The target is a bacterial outer membrane protein chaperone.

Target sequence: MKNFLRQSWSAVLVGAMALSVHAQAQTEDFRVGFVSTDRIFRESNAAKAAQAKLEQEFSKREKELTDIGTALKTASDKFEREAPTLAESQRATRQKQLVDQDRDFQRKRREFQEDLNSRKNEELQQVLEKANRVIRQVAETEKYDAVLQEAVYINPKHDITDKVIKALNAAAPGAK

Starting minibinder sequence: MKFQADDGNIIRLDLKNKKAWVNGIPVLLFNLGQEVYLLSMMNLPDPLVEFLDDKTILVEVDGEEYIFYLIEED

A model of the two together, with the target as the first chain:
Amino acid sequence: MKNFLRQSWSAVLVGAMALSVHAQAQTEDFRVGFVSTDRIFRESNAAKAAQAKLEQEFSKREKELTDIGTALKTASDKFEREAPTLAESQRATRQKQLVDQDRDFQRKRREFQEDLNSRKNEELQQVLEKANRVIRQVAETEKYDAVLQEAVYINPKHDITDKVIKALNAAAPGAK
Amino acid sequence: MKFQADDGNIIRLDLKNKKAWVNGIPVLLFNLGQEVYLLSMMNLPDPLVEFLDDKTILVEVDGEEYIFYLIEED
């Protein structure tokens, strides 16, 4: 009397199992890559070119600060040797001159550090922009679904850093 | 010249060749006369180095100061 219902029920279950198998197969193909931005900034030709550019850009100001700092040390050492033999008014005048020179030096040093740090950040952003384009291209070619910048652990076969650096170096110089 | 702090951080300076390393990582060296400014091309703070004497350097990073002692000469 009830055997027909049991067989109809079996057909529905088979369909559900087929959908489940398909879903599991898709999740097994998720690929995660890793890239070390620290290595890109240390090792890429773009980062090395940024270093050279900063060194050249600040070379004159570095020389000027070096000369000022050296002159201040020389003047300070001379004052320390001669101060016990100076009249009080001469000692006060020389001390004021050294204080004023030191304040000017400290201002120029701070300006140099601020400008250099600003220029470093601009150059690093340009390197990162170029690297991100290359990372996307490598990830798409290698079929990665995501690329991480930080990981406690990564299987070395999923570390694309060498490939990214090679591709980034092959793209230099860029059109702009 | 190689210098080490109590916490184990290491700074190596080659003033003649304008080379420097922080914990073995190459950095740019700028000579500012009385001080040396170290610049990493990574997103890291940039140490300012002052020689206290021939065996001791004062290193400023993010407003904090650290003493490093000479552990190897050139």

All structures and outcomes here are computed rather than measured, with each substitution judged by how a structure prediction model scores the interface.

The first mutant changes binder Asp46 to Pro and Leu48 to Ile. Asp46, in a loop, forms a salt bridge with target Lys120, while Leu48, on strand 6, only grazes target Arg109 and Gln113. The mutant is far inferior by the score, and the starting design is retained. No reliable pose emerges, so new contacts cannot be assigned. Proline removes a charge and restricts the backbone, either of which could unsettle the loop, but its effect cannot be separated from that of Ile48.

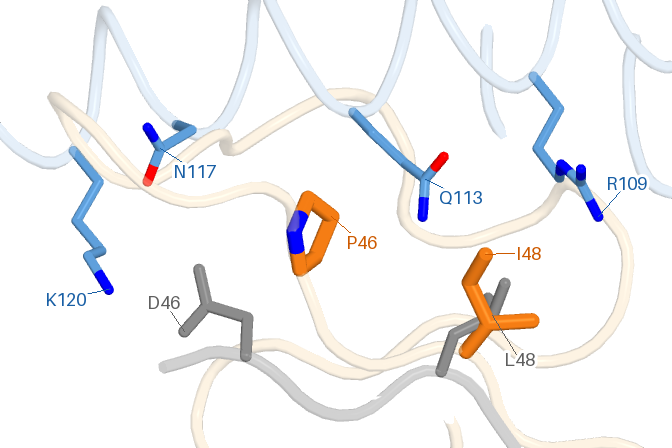
Binder Asp46 to Pro and Leu48 to Ile are laid onto the earlier pose near target Arg109, Gln113, Asn117 and Lys120, with old side chains gray, new ones orange and target residues blue. Only one of the repeated predictions is pictured each time, with dashes for its possible hydrogen bonds; the description keeps to bonds found in a majority of the models.

The second mutant changes binder Leu32 to Phe and Asp46 to Asn. Leu32, on strand 4, lies against target Leu65, Arg109 and Phe112, and Asp46 pairs with target Lys120. Together the substitutions are predicted to improve binding, and both are carried forward. Phe32 keeps the same partners, Asn46 hydrogen bonds to target Asn117, and binder Met41 and Leu48 settle against target Lys120 and Arg109, respectively. The ring may fill its largely nonpolar site better, or the amide may suit its polar surroundings; the pair does not tell us which.

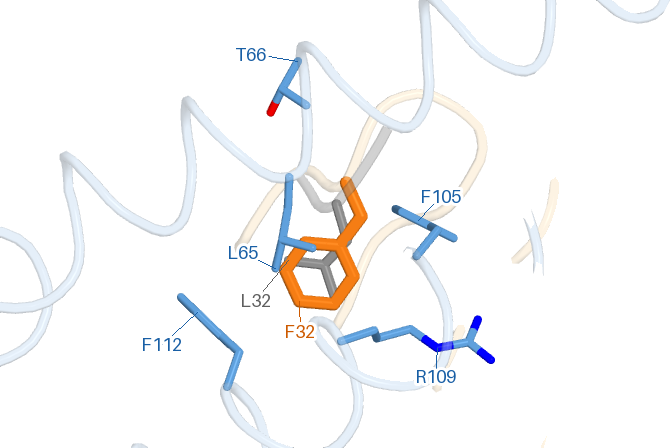
Binder Leu32 to Phe is shown among target Leu65, Thr66, Phe105, Arg109 and Phe112.

Next comes Glu35 to Gly, in a binder loop where the glutamate rests on target Arg109 and forms a salt bridge with it. This mutant is superior by the score and becomes the best design so far. Gly35 makes no consistent target contact, but the binder shifts. Its Lys18 gains a salt bridge to target Glu55, its Ile25 meets target Arg42, and its Phe30 reaches target Phe58, while some contacts with target Thr66, Lys73 and Gln113 are lost. Removing the side chain or loosening the loop probably permits a better overall fit, worth more than the original salt bridge.

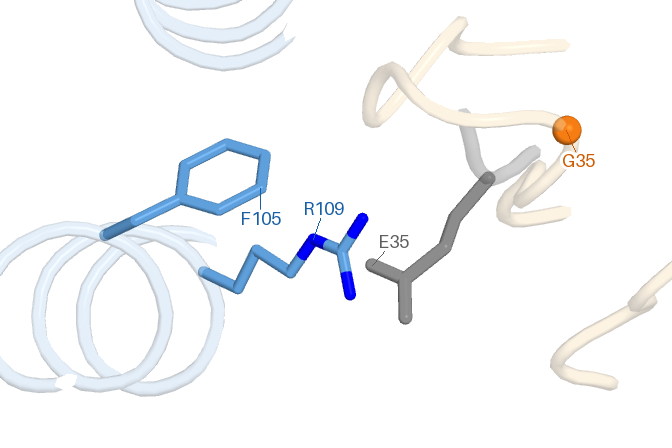
Binder Glu35 to Gly appears beside target Phe105 and Arg109.

On binder strand 4, Leu28 to Phe is combined with Phe30 to Trp. Leu28 touches target Gln51 and Glu55, and Phe30 sits among target Glu55, Phe58, Glu62, Phe112 and Leu116. The combination is predicted to impair binding and is dropped. Trp30 retains those neighbors, but Phe28 loses target Gln51, and the recently gained contacts of binder Lys18 and Ile25 disappear. One or both larger side chains may be too bulky to sit comfortably against the helices.

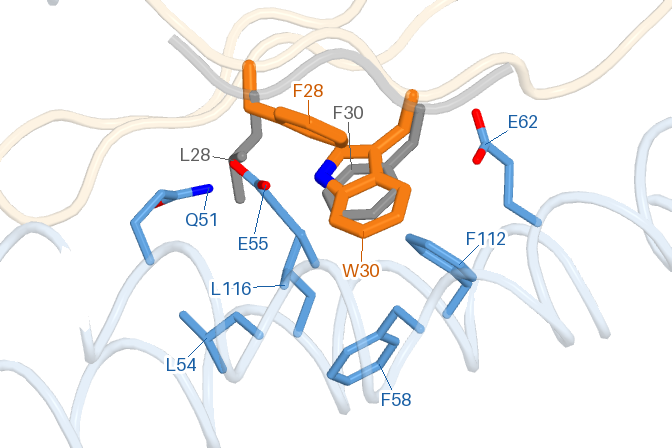
Binder Leu28 to Phe and Phe30 to Trp face target Gln51, Glu55, Phe58, Glu62, Phe112 and Leu116.

Another mutant changes binder Phe32 to Gln and Met42 to Tyr. Phe32 now contacts target Leu65, Arg109, Phe112 and Gln113, while Met42, in a loop, lies on target Phe41 and Leu124. The score is essentially unchanged, so the best design so far stands. Gln32 keeps most of the packing and a backbone hydrogen bond to target Arg109, and Tyr42 touches target Phe41 and Gln51. A ring at position 32 thus seems dispensable, although the two substitutions could be offsetting each other.

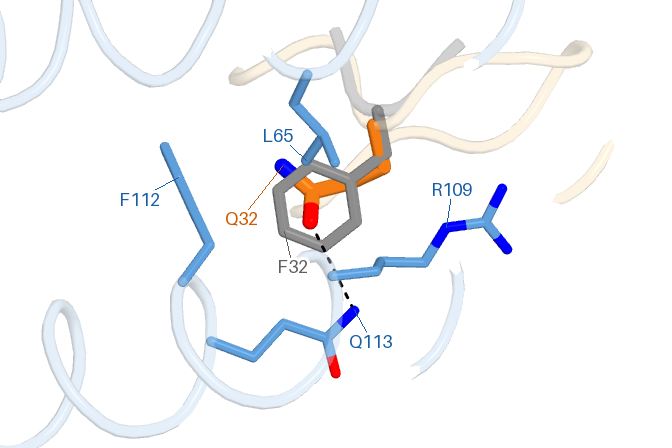
Binder Phe32 to Gln is drawn with target Leu65, Arg109, Phe112 and Gln113.

The substitution Leu29 to Tyr alters a residue on binder strand 4 that only brushes target Glu62. The mutant is inferior by the score and is set aside. Tyr29 makes just as little contact, yet the pose moves, separating binder Lys18 from target Glu55 and binder Phe30 from target Phe58. Its own contacts do not explain the result; position 29 may help set how the strand lies.

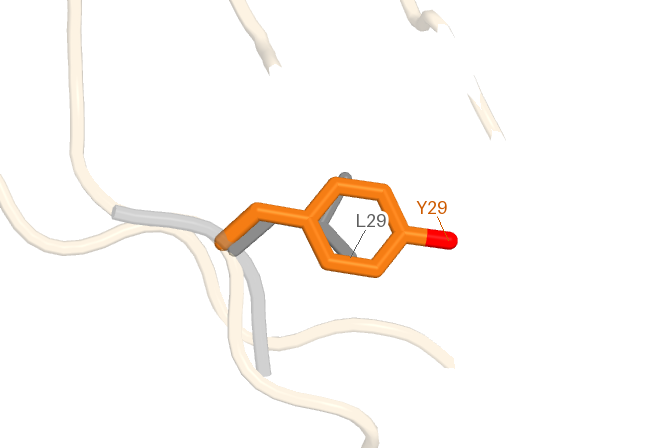
Binder Leu29 to Tyr is shown with no target residue near enough to draw.

In a binder loop, Leu44 to Met replaces a residue whose backbone hydrogen bonds to target Lys120. Predicted binding stays about the same, and leucine is retained. Met44 makes the same bond, which plausibly explains the tolerance, since a backbone contact need not depend on the side chain.

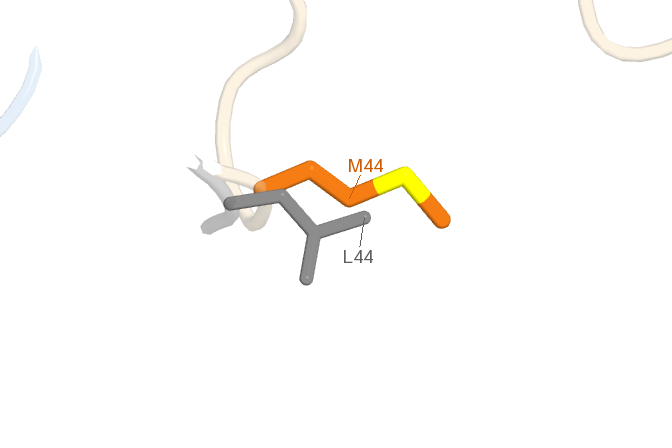
Binder Leu44 to Met appears alone, with no target residue within drawing range.

Two binder loop positions change together in Gln34 to Val and Asn46 to Leu. Gln34 hydrogen bonds to the backbone of target Gly69 and lies against that residue and target Phe105; Asn46 hydrogen bonds to target Asn117 and Lys120. The pair is predicted to impair binding severely and is discarded. Val34 now touches target Lys73 and Phe105, Leu46 touches target Leu116 and Asn117, and a shift in pose takes binder Phe32 off target Phe112. Neither new side chain can hydrogen bond, so the binder may have lost polar anchors that fix its position.

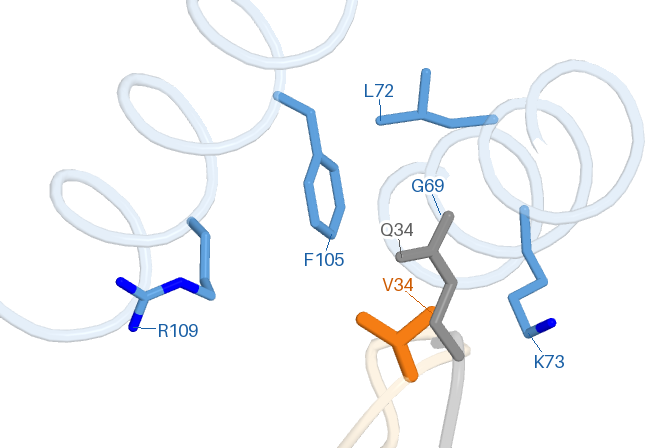
Binder Gln34 to Val is shown near target Gly69, Leu72, Lys73, Phe105 and Arg109.

The next mutant carries binder Leu28 to Met and Met41 to Glu. Leu28 rests on target Gln51 and Glu55, and the loop backbone at Met41 bonds to target Lys120. By the score the mutant is inferior, and it is not kept. Met28 additionally reaches target Leu54 and Lys120, and Glu41 forms a salt bridge with target Arg42. However, binder Lys18 loses target Glu55 and binder Met42 loses target Phe41, suggesting that the new contacts come at the expense of more useful ones.

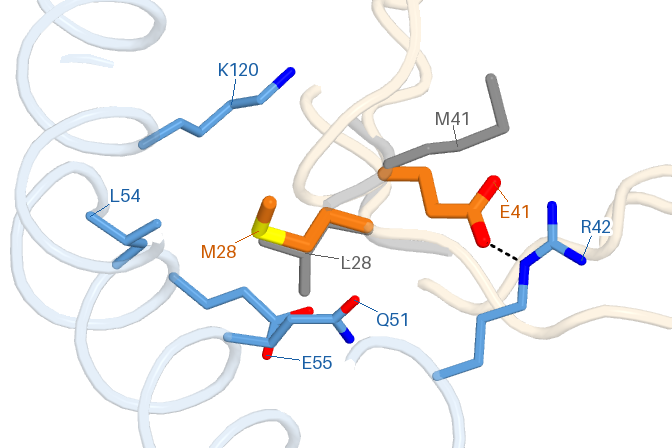
Binder Leu28 to Met and Met41 to Glu are drawn with target Arg42, Gln51, Leu54, Glu55 and Lys120.

Binder Leu29 to Asn is then paired with Asn43 to Tyr. Leu29 has only a glancing contact with target Glu62, whereas the loop residue Asn43 lies on target Phe41 and Leu124. This mutant is far inferior by the score, and neither substitution is retained. Asn29 gains a hydrogen bond to target Glu62, but Tyr43 loses target Leu124, the pose shifts, and binder Lys18 gives up its salt bridges to target Glu55 and Glu62. The new bond seems a poor exchange, though either substitution could cause the displacement.

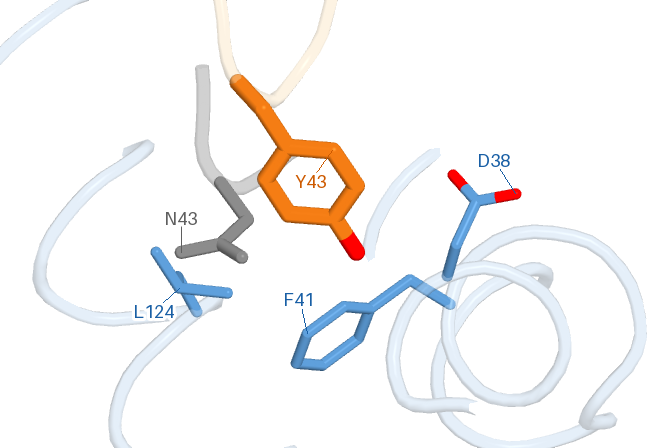
Binder Asn43 to Tyr appears beside target Asp38, Phe41 and Leu124.

The single substitution Leu28 to Val shortens the binder side chain that meets target Gln51 and Glu55. The mutant is about level by the score, so Leu28 stays. Valine keeps both partners, while binder Met42 trades target Phe41 for Glu123. A compact aliphatic residue, well suited to a strand, appears sufficient here.

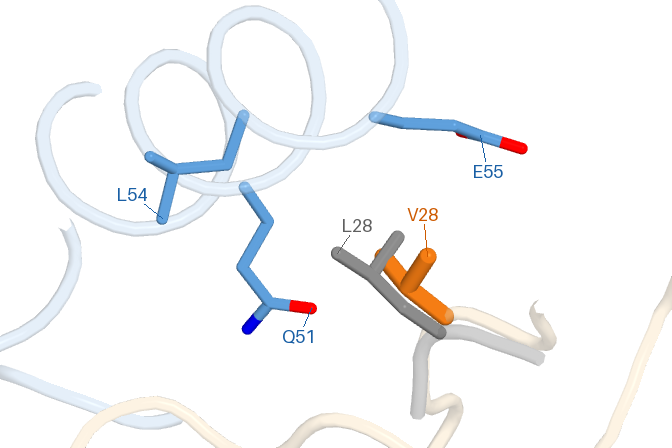
Binder Leu28 to Val faces target Gln51, Leu54 and Glu55.

Binder Phe32 to Tyr is tested with Val36 to Ala. Phe32 occupies the site formed by target Leu65, Arg109, Phe112 and Gln113, and Val36, on strand 5, leans on the same arginine. These substitutions are predicted to impair binding and are left behind. Tyr32 adds hydrogen bonds to target Gln113 and the backbone of target Arg109, but Ala36 scarcely reaches the arginine. The lost packing, or the cost of taking a hydroxyl out of water, may outweigh the added bonds.

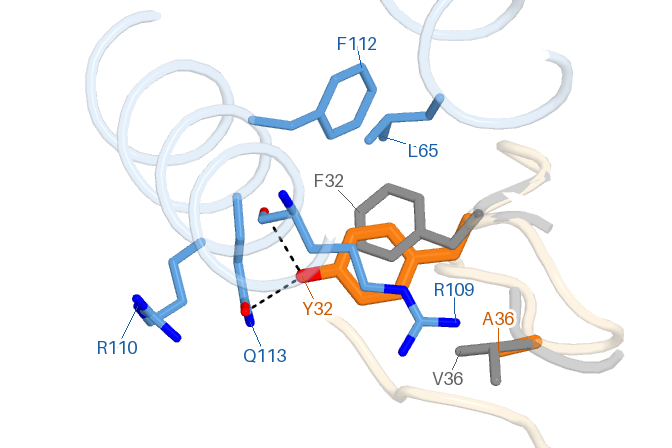
Binder Phe32 to Tyr and Val36 to Ala are shown with target Leu65, Arg109, Arg110, Phe112 and Gln113.

A further mutant joins binder Met41 to Glu with Asn46 to Tyr. Met41 bonds through its backbone to target Lys120, and Asn46 bonds to target Asn117 and Lys120. A large impairment of binding is predicted, and the mutant is rejected. Glu41 again pairs with target Arg42, but now lies near the like charge of target Asp38. Tyr46 keeps only the lysine, and the shifted binder loses its contact between Phe30 and target Phe58. Charge repulsion and the bulk of tyrosine could both contribute.

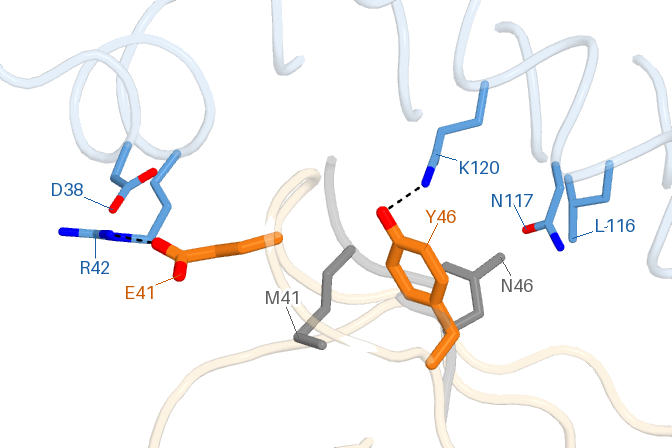
Binder Met41 to Glu and Asn46 to Tyr are drawn with target Asp38, Arg42, Leu116, Asn117 and Lys120.

Binder Phe32 to Trp is combined with Asn46 to Leu, altering both the ring beside target Leu65, Arg109, Phe112 and Gln113 and the amide bonded to target Asn117 and Lys120. The result is inferior by the score, leaving the best design so far in place. Trp32 adds a bond to the backbone of target Arg109 but loses target Phe112. Leu46 lies along target Gln113, Leu116, Asn117 and Lys120 without hydrogen bonding. Nonpolar contact may be a poor replacement for the amide's bonds, though tryptophan could also be responsible.

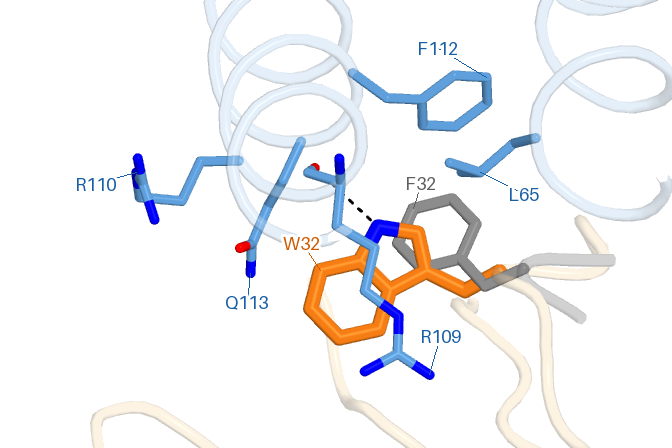
Binder Phe32 to Trp sits among target Leu65, Arg109, Arg110, Phe112 and Gln113.

The substitution Phe30 to Leu replaces the binder ring that spans target Glu55, Phe58, Glu62, Phe112 and Leu116. It is predicted to impair binding, so phenylalanine remains. Leu30 reaches only target Glu62 and Phe112, and binder Leu38 also loses contact with the latter. Because this substitution is made alone, it gives good grounds to infer that the site needs the broader surface of the ring.

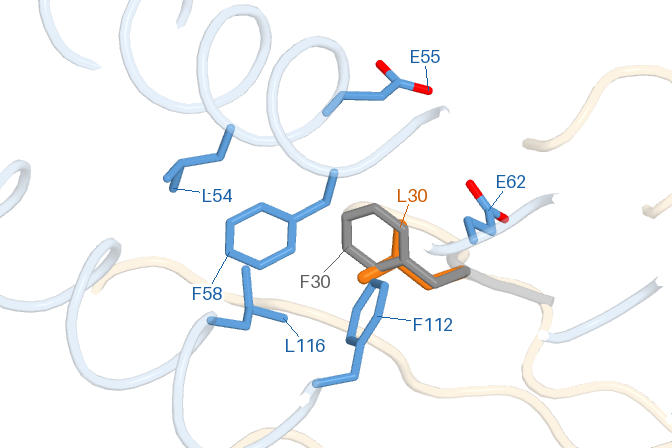
Binder Phe30 to Leu is shown against target Leu54, Glu55, Phe58, Glu62, Phe112 and Leu116.

Another mutant changes binder Ile25 to Val and Leu29 to Ser. Ile25, in a loop, rests on target Arg42, and Leu29 just skims target Glu62. The mutant proves far inferior by the score and is not adopted. Both new side chains hardly reach those partners, and the pose shifts, costing binder Phe32 its backbone bond to target Arg109 and its contact with target Phe112. The shorter Val25 may contribute, but every mutant that replaces Leu29 moves the binder, which suggests an indirect structural role for this leucine.

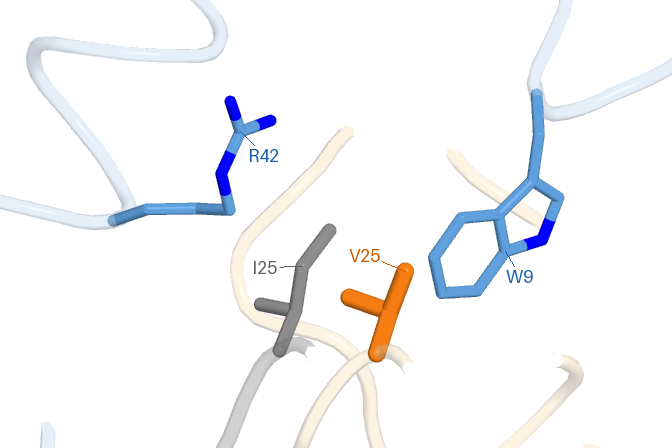
Binder Ile25 to Val appears with target Trp9 and Arg42.

The best design overall carries Leu32 to Phe, Glu35 to Gly and Asp46 to Asn. It is far superior to the starting design by the score, and its interface is predicted with confidence.

Final minibinder sequence: MKFQADDGNIIRLDLKNKKAWVNGIPVLLFNFGQGVYLLSMMNLPNPLVEFLDDKTILVEVDGEEYIFYLIEED

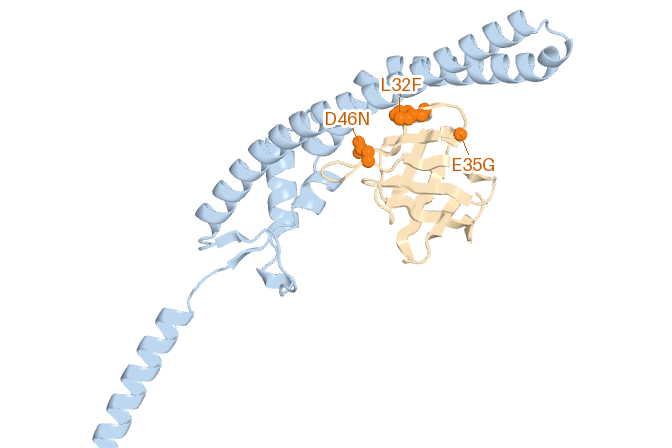
The whole final complex is shown with the target pale blue, the binder pale orange and the side chains that differ from the start as orange spheres.

Against this target, the predictions favor a binder that lays strand 4 across the helices with closely fitted side chains. Phenylalanine is preferred at binder position 30, where it reaches target Phe58, Phe112 and Leu116. It also serves at position 32, against target Leu65, Arg109 and Phe112, although glutamine may suffice there. Binder position 28 accepts leucine or valine, position 29 is best left as leucine, and position 35 does better with glycine than with glutamate.

Around this core, the favored pose pairs binder Lys18 with target Glu55 and Glu62, binder Gln34 with the backbone of target Gly69, and binder Asn46 with target Asn117 and Lys120. The case for those two amides rests on double mutants. The binder loop spanning positions 41 to 44 covers target Phe41 and Leu124 and offers its backbone to target Lys120, with leucine or methionine about equally suitable at position 44.

The predictions argue against shrinking binder Phe30 or replacing Leu29. Less certainly, they disfavor tryptophan at position 30 or 32, glutamate at 41, and proline, leucine or tyrosine at 46. An added hydrogen bond or salt bridge is not enough to improve predicted binding, and each must be weighed against the packing and pose it disturbs.